A minibinder against SsrA-binding protein

A tryptophan in a loop is the most distinctive residue of this site on SsrA-binding protein from Cereibacter sphaeroides. It shares the surface with a nonpolar stretch of chain and several lysines and arginines. The 75-residue minibinder that covers it is varied here by substitution, and each variant is compared with the best design so far, called the parent. All structures and binding outcomes are predicted, not measured.

Target sequence: MAKHSDPNSKLIAENRRARFDYFIEEEIEAGIMLLGSEVKSLRQGGSNIGESYASVEEGELWLINGYIAPYLQAKTWGHEERRKRKLLVSRRELARLWTATAREGMTIVPIRMYFNDRGIVKLKIGIAKGKKLSDKRETSAKRDWSREKQRLLKQNS

Starting binder sequence: DEDVDLAVDMIFDEYDDPREFFRDMGIDVDVSDLDEDELRDKIREVLSEDGDLYREGDYLVFQYDGVAIMYPLSQ

The predicted pose of the binder on its target:
């Protein structure tokens, strides 16, 4: 029985907004189907997942709008920076992701991309429920209050 | 037609050092002392016996242990 060592992961990209925009209920580690030029680019740290999301479509899991910088030394083929990329999970994990999105109204958010202890690119994704409405209302109220306070101070000075 | 042979050639074209293919796939095999012919034979063995090599759309895909690398076909 093969044993996995503890990860000494090397971070490639982090979606910092995931923990502020969502309640993360479960996390799953996925592989990513990549072009060779994309792997080379990720070794240089050229990725951004902050505007990305994951979706179950026709029995497959996809990373949408994830950014991988061009690899400028590619001579045979390059890659589109934000191309749709297949994510690799077990069949059990895919079924859970489908149920969460199709029946429970949840979303799948990319959390972080990293090299694991074997040097393989992995993506941690979260099954999450959004908190955008309350977060947006609270932010707007704070901004409006700050603006109103500033007006009152100007009037009295 | 012979997808294994095609994939070996594409790996050698893509990498300056094809030993990096094993790193990118996370394949734990000692290839440091192999010459080019031995390295080709080892990659052929891995592609045909250890993982899954298949076509998907316009790509030749090698998948091993939860990771996959795609090689564009020329149409």
């Amino acid at each position: 029985m093969a044993k996995h060592s503890d990860p000494n992961s090397k971070l490639i990209a982090e979606n910092r907004r995931a923990r502020f925009d969502y309640f993360i209920e479960e996390e799953i580690e996925a592989g990513i189907m990549l072009l060779g030029s994309e792997v080379k680019s990720l070794r240089q740290g050229g990725s951004n997942i902050g505007e990305s999301y994951a979706s179950v479509e026709e029995g497959e899991l996809w990373l949408i709008n994830g950014y991988i910088a061009p690899y400028l030394q590619a001579k045979t083929w390059g890659h589109e920076e934000r191309r749709k990329r297949k994510l690799l999970v077990s069949r059990r994990e895919l079924a859970r992701l489908w149920t969460a999105t199709a029946r429970e109204g949840m979303t799948i958010v990319p959390i972080r991309m990293y090299f694991n202890d074997r040097g393989i690119v992995k993506l941690k994704i979260g099954i999450a429920k959004g908190k955008k409405l309350s977060d947006k209302r609270e932010t707007s109220a704070k901004r409006d209050w700050s603006r109103e306070k500033q007006r009152l101070l100007k009037q009295n000075s | 037609d012979e997808d294994v042979d095609l994939a070996v050639d594409m790996i050698f074209d893509e990498y300056d050092d094809p030993r990096e293919f094993f790193r990118d796939m996370g394949i734990d095999v000692d290839v440091s002392d192999l010459d080019e012919d031995e390295l080709r034979d080892k990659i052929r063995e891995v592609l045909s016996e250890d993982g899954d090599l298949y076509r998907e759309g316009d790509y030749l895909v090698f998948q091993y242990d939860g990771v996959a690398i795609m090689y564009p076909l020329s149409q």

In the starting model, the binder's third strand lies along target M33, L34 and L35, with backbone hydrogen bonds to L34. Its first helix meets the tryptophan, W77, as well as target K40, and its second helix faces target V39 and R43.

1. E14N/R23E alters both helices. Binder E14, in the first, packs against target G36 and W77, forms a salt bridge with K40, and hydrogen-bonds to S37, K40 and T76. Binder R23, in the second, rests against target R43 despite their like charge. The predicted effect is to reduce binding, and the starting design remains the parent. The variant has no reliable pose, so the cause is uncertain, but offering R43 an opposite charge while shortening and neutralizing residue 14 is evidently a poor trade.

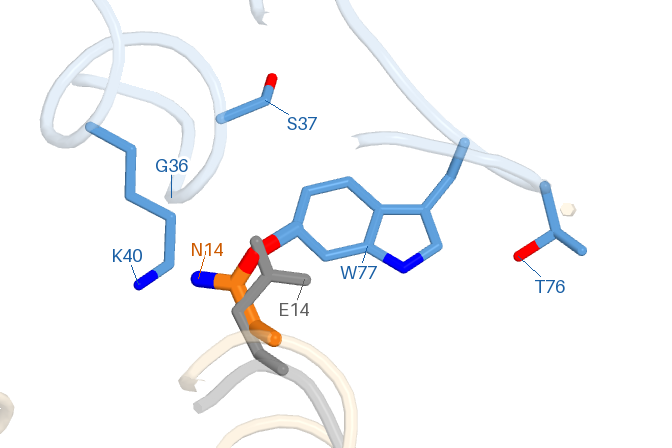
E14N beside target G36, S37, K40, T76 and W77, with the old side chain gray, the new one orange and target residues blue. Dashes in these pictures mark polar contacts in a single prediction; some don't hold up in repeat predictions, and the text doesn't count them.

2. Q63I/P72A replaces a second-strand glutamine that touches target L88 and a third-strand proline that lies against target L35 and W77. The binder's modelled grip is thereby greatly loosened, and its position becomes uncertain. Alanine has neither the ring surface nor the backbone restraint of proline, which may matter, although the effect of Q63I cannot be separated.

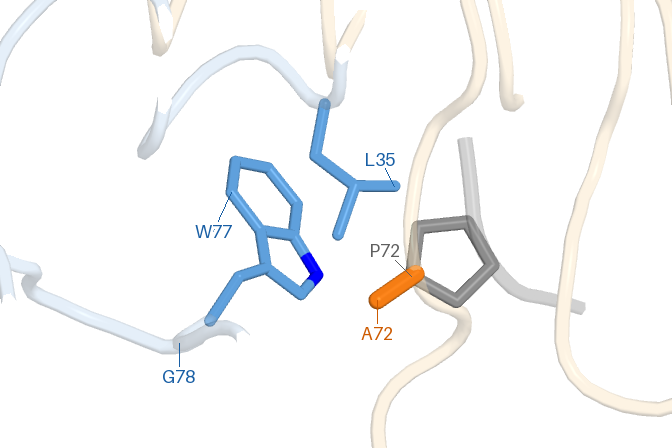
P72A with target L35, W77 and G78.

3. G26Y/G66W puts aromatic rings on two loop glycines, whose backbones hydrogen-bond to target R118 and K122, respectively. Against the parent, it is predicted to give a much poorer binder. No dependable complex emerges. Glycine allows close approach and unusual backbone angles, and either loop might lose these advantages.

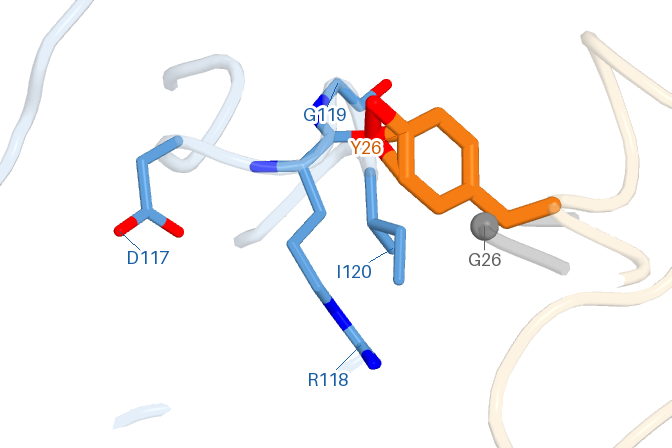
G26Y with target D117, R118, G119 and I120.

4. Y54F/M70Y changes the first and third strands. Binder Y54 only grazes target M33, whereas binder M70 packs against M33 and L34 and pairs its backbone with that of L34. Following these substitutions, the complex shows impaired predicted binding and no well-defined arrangement. A rigid ring may fit poorly where flexible methionine lay, though the loss of the hydroxyl at position 54 could contribute.

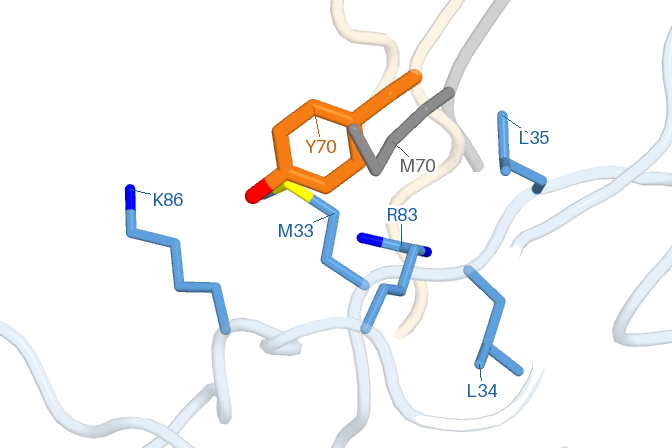
M70Y, laid onto the parent's pose, with target M33, L34, L35, R83 and K86.

5. M10K/M70V replaces the same methionine over target M33 and L34, together with first-helix M10, which leans on target W77. In this model, the pair appears to leave the binder worse at binding. The new contacts cannot be resolved. A charge beside the indole ring and a branched side chain in the paired strand are both possible liabilities.

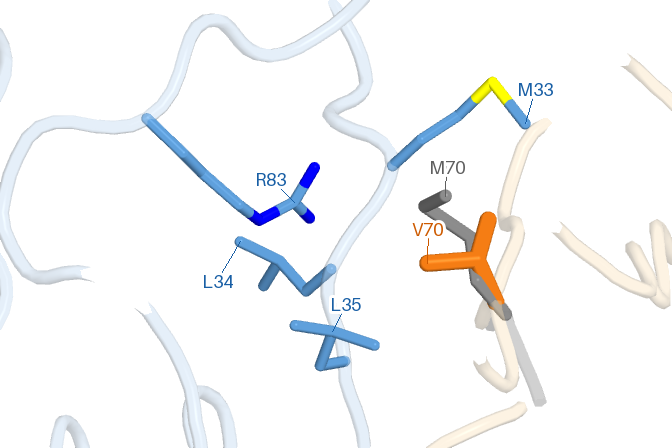
M70V with target M33, L34, L35 and R83.

6. V61I enlarges a second-strand valine that sits on target M33. What it does to predicted binding is essentially nothing, and it is not kept. Isoleucine still meets M33, suggesting that either branched hydrophobe serves. Elsewhere, binder Y15 gains contact with target K40, while binder E14 loses its bond to T76 and binder Q63 leaves L88.

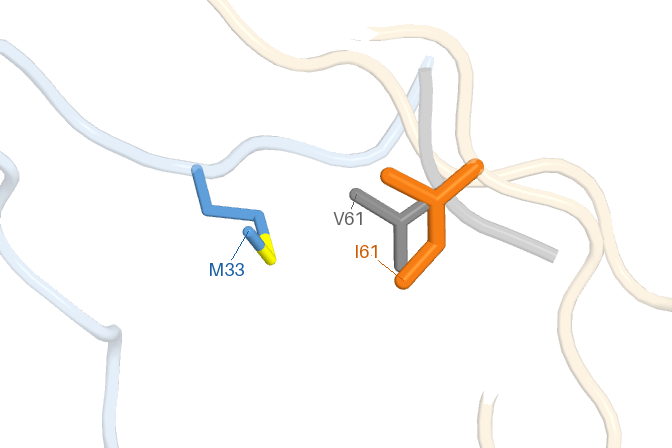
V61I with target M33.

7. G26Y/A68Y replaces the glycine bonded to target R118 and a third-strand alanine that touches target M33 and pairs its backbone with L34. The predicted grip is loosened sharply, and the binder cannot be placed with confidence. G26Y is now common to two large losses, which casts suspicion on it, but a tyrosine at position 68 could also push the paired backbones apart.

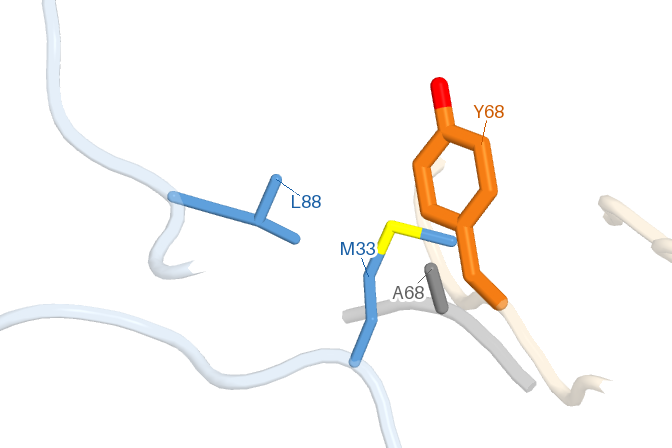
A68Y with target M33 and L88.

8. G66Q changes only the loop glycine whose backbone bonds to target K122. Against the parent, it is predicted to leave binding about the same, and it is set aside. The glutamine packs against target L88, which binder Q63 no longer touches. The K122 bond disappears, as do binder E14's salt bridge to K40 and bond to T76. Gains may offset losses here, and glycine appears not to be essential at this position.

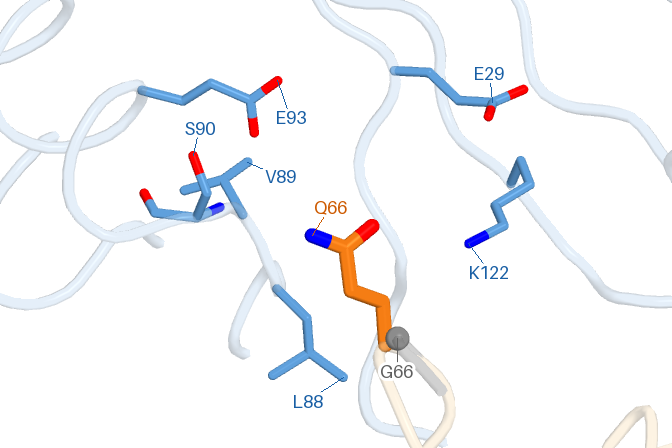
G66Q with target E29, L88, V89, S90, E93 and K122.

9. E20D/R23E alters the second helix, where E20 has no lasting target contact and R23 lies against target R43. Following the change, the modelled complex shows impaired binding, with no trustworthy pose. R23E has now accompanied two losses. The arginine's packing may be worth more than its repulsion costs, or another carboxylate may sit poorly in an already acidic helix.

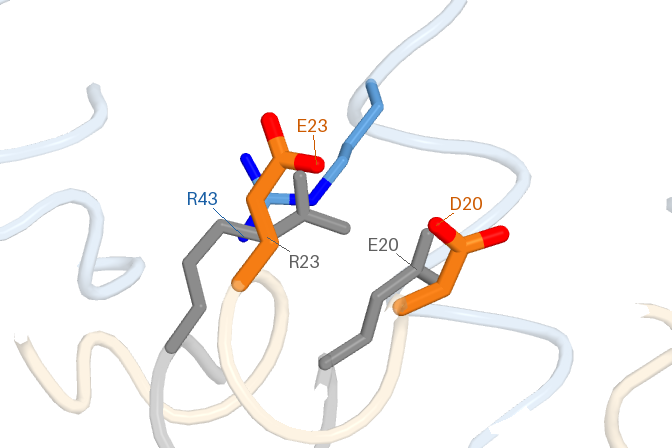
R23E and E20D with target R43.

10. E14I/I69Q replaces the glutamate that engages target G36, S37, K40, T76 and W77, and a third-strand isoleucine that brushes target L34, L35 and G36. In this model, the binder appears no better or worse, so the parent stands. I14 packs against G36, K40 and W77, Q69 meets G36, and binder Y15 and E20 both engage K40. These gains may balance the loss of E14's polar bonds and of the binder's links from A68 to L34, D65 to R118 and Q63 to L88.

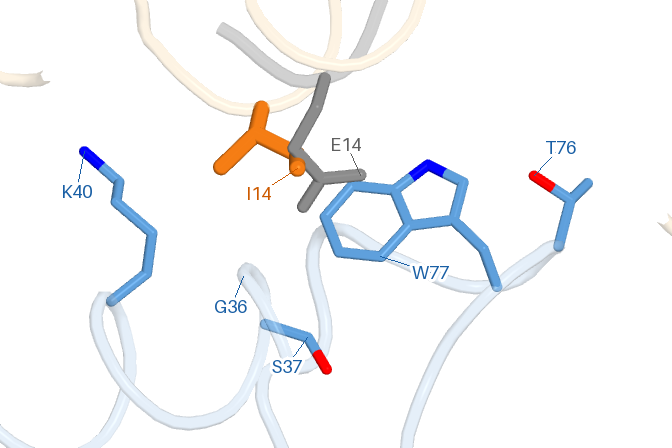
E14I with target G36, S37, K40, T76 and W77.

11. M70A trims the methionine over target M33 and L34 to a methyl group. Its effect on computed binding is negligible, and it is not adopted. The side-chain packing goes, as does binder P72's contact with target L35, but the backbone bond to L34 survives. Methionine's bulk therefore seems dispensable, and variants 4 and 5 more likely suffer from the shapes introduced or from their accompanying substitutions.

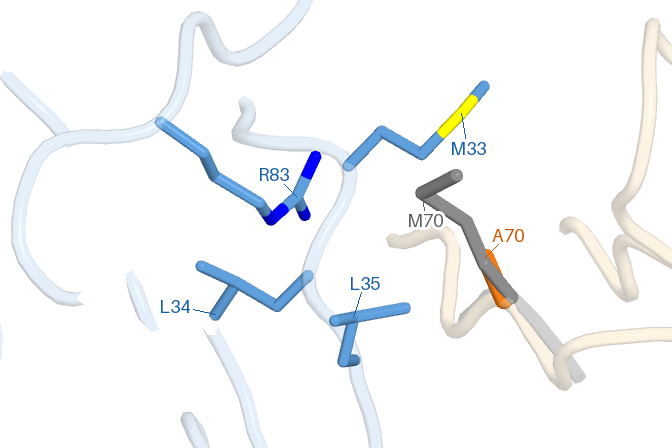
M70A with target M33, L34, L35 and R83.

12. I69L moves the branch point of the third-strand side chain that skims target L34, L35 and G36. The binder's predicted grip is thereby tightened, and this variant becomes the parent. Leucine packs against L34, while binder Y15 meets target K40 and binder Q63 leaves L88. Those two side effects also occur in neutral variants, so a better fit of leucine beside the paired backbones is the likelier reason.

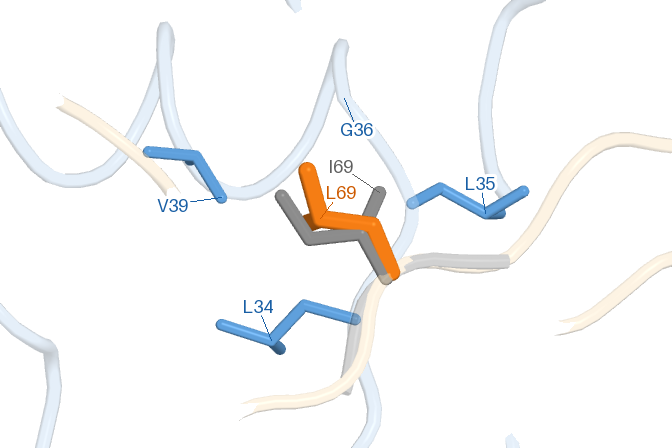
I69L with target L34, L35, G36 and V39.

13. P72I exchanges the proline against target L35 and W77 for a larger hydrophobe. Against the new parent, it is predicted to give a far poorer binder, with no settled position on the target. Taken with variant 2, this single substitution suggests that the position depends on proline's shape or backbone restraint, which nonpolar character alone does not replace.

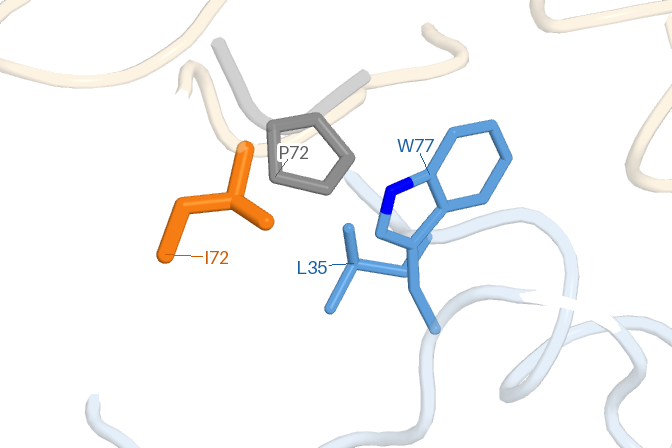
P72I, laid onto the parent's pose, with target L35 and W77.

14. D13K/V67A reverses a first-helix charge at the fringe of target K75 and T76, and shortens a third-strand valine resting on target I120. Following these substitutions, the complex shows improved predicted binding, and both are carried forward with I69L. The contacts do not explain the gain: K13 stays peripheral, A67 still touches I120, and binder L69 eases away from target L34. Neither substitution can be credited alone.

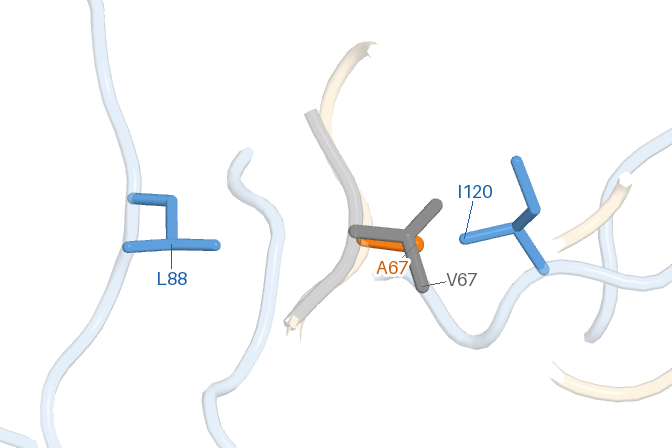
V67A with target L88 and I120.

15. E20D shortens the second-helix glutamate that makes no persistent contact with the target. In this model, it appears to leave binding as it was, and it is not retained. Aspartate likewise finds no steady partner. Although the parent has since changed, this points to R23E as the harmful part of variant 9.

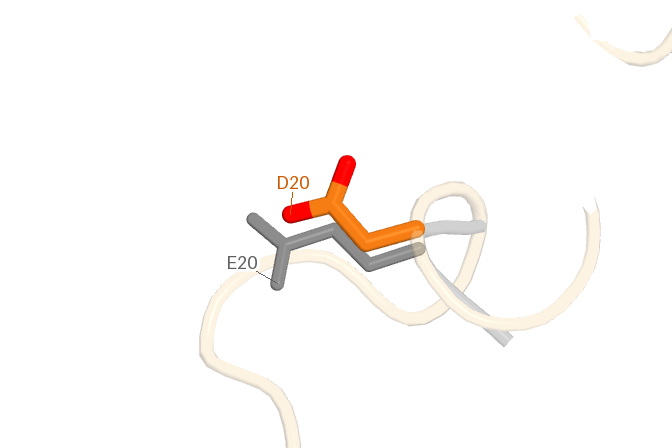
E20D, with no target residue near enough to be drawn.

16. Q63E places a charge on the second-strand glutamine, which in this parent touches target L88. It does essentially nothing to predicted binding, and the parent is unchanged. Glutamate only grazes L88. That contact comes and goes among the variants and probably contributes little.

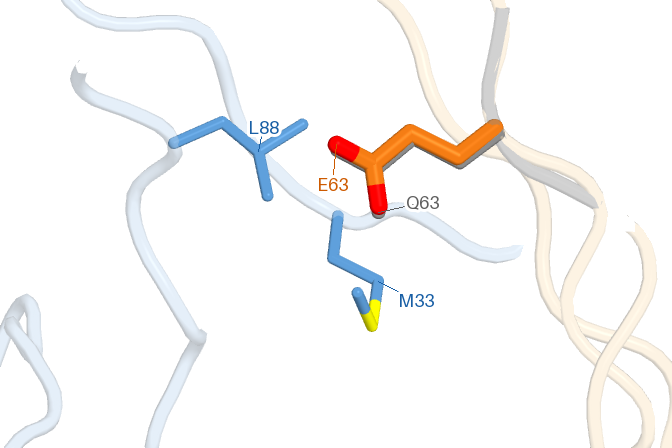
Q63E with target M33 and L88.

17. D24Y replaces a second-helix aspartate that packs against target V39 and forms a salt bridge with R43. The modelled grip is thereby loosened. Tyrosine lies against V39, K40 and R43 but cannot form the ion pair, so broader packing apparently fails to repay the lost charge.

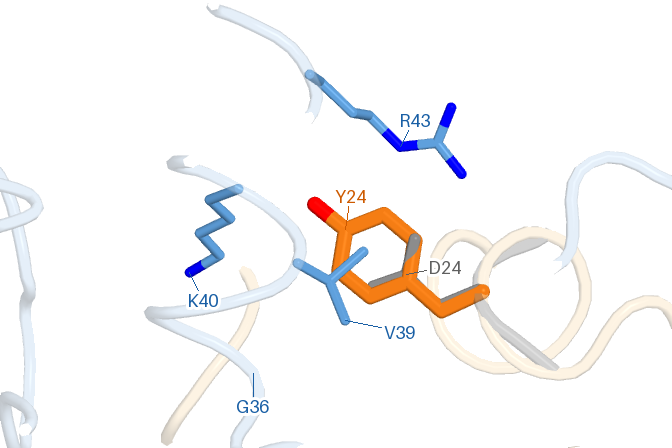
D24Y with target G36, V39, K40 and R43.

18. D24E/L69F lengthens the same partner of target V39 and R43, and enlarges the leucine that now lightly touches target L34, L35, G36 and V39. Against the parent, it is predicted to give a much poorer binder. E24 keeps the aspartate's contacts, and F69 packs against V39. Binder E14 gains a salt bridge to target K40 but loses its bond to the G36 backbone, and binder R23 stops packing on R43. Added bulk may displace the helices, though either substitution could be responsible.

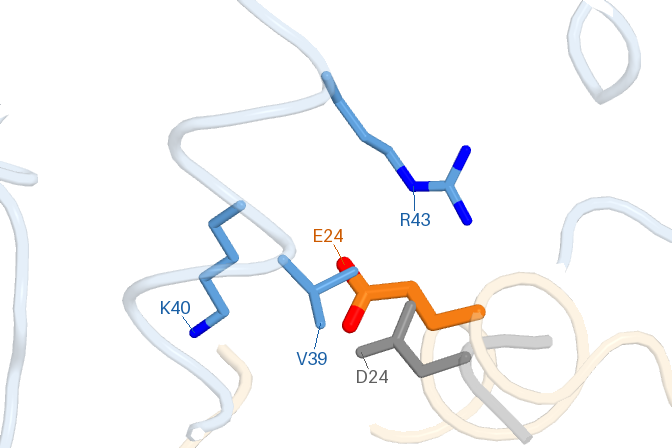
D24E with target V39, K40 and R43.

The best design is variant 14, which carries D13K/V67A/I69L. It has a confidently modelled interface and is predicted to bind far better than the starting design.

Final binder sequence: DEDVDLAVDMIFKEYDDPREFFRDMGIDVDVSDLDEDELRDKIREVLSEDGDLYREGDYLVFQYDGAALMYPLSQ

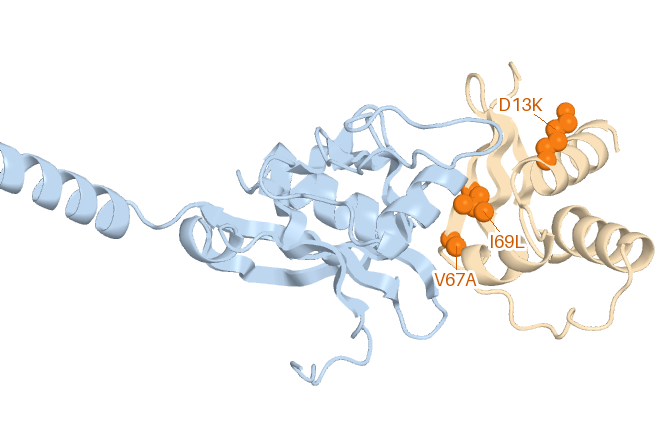
The final complex, with the target pale blue, the binder pale orange and the side chains changed by D13K/V67A/I69L as orange spheres.

The predictions favor a binder strand that pairs with the backbone of target L34 through positions 68 and 70, flanked by binder V61 on M33 and Y59 on L35. Along that strand they favor leucine at 69 and proline at 72, which joins binder M10, E14, Y71 and Q75 around target W77. Alanine at 67 and lysine at 13 are favored as a pair. An acidic residue belongs at 24, opposite target R43, and binder D16 and E56 form further, untested salt bridges with K75 and K86. There is latitude for isoleucine at 61, glutamate at 63, glutamine at 66 and alanine at 70.

The predictions argue most directly against isoleucine at 72 and tyrosine at 24, and probably against glutamate at 23. Aromatic side chains at 26, 66, 68, 69 and 70, and lysine at 10, also appear best avoided, though each is seen only alongside another substitution.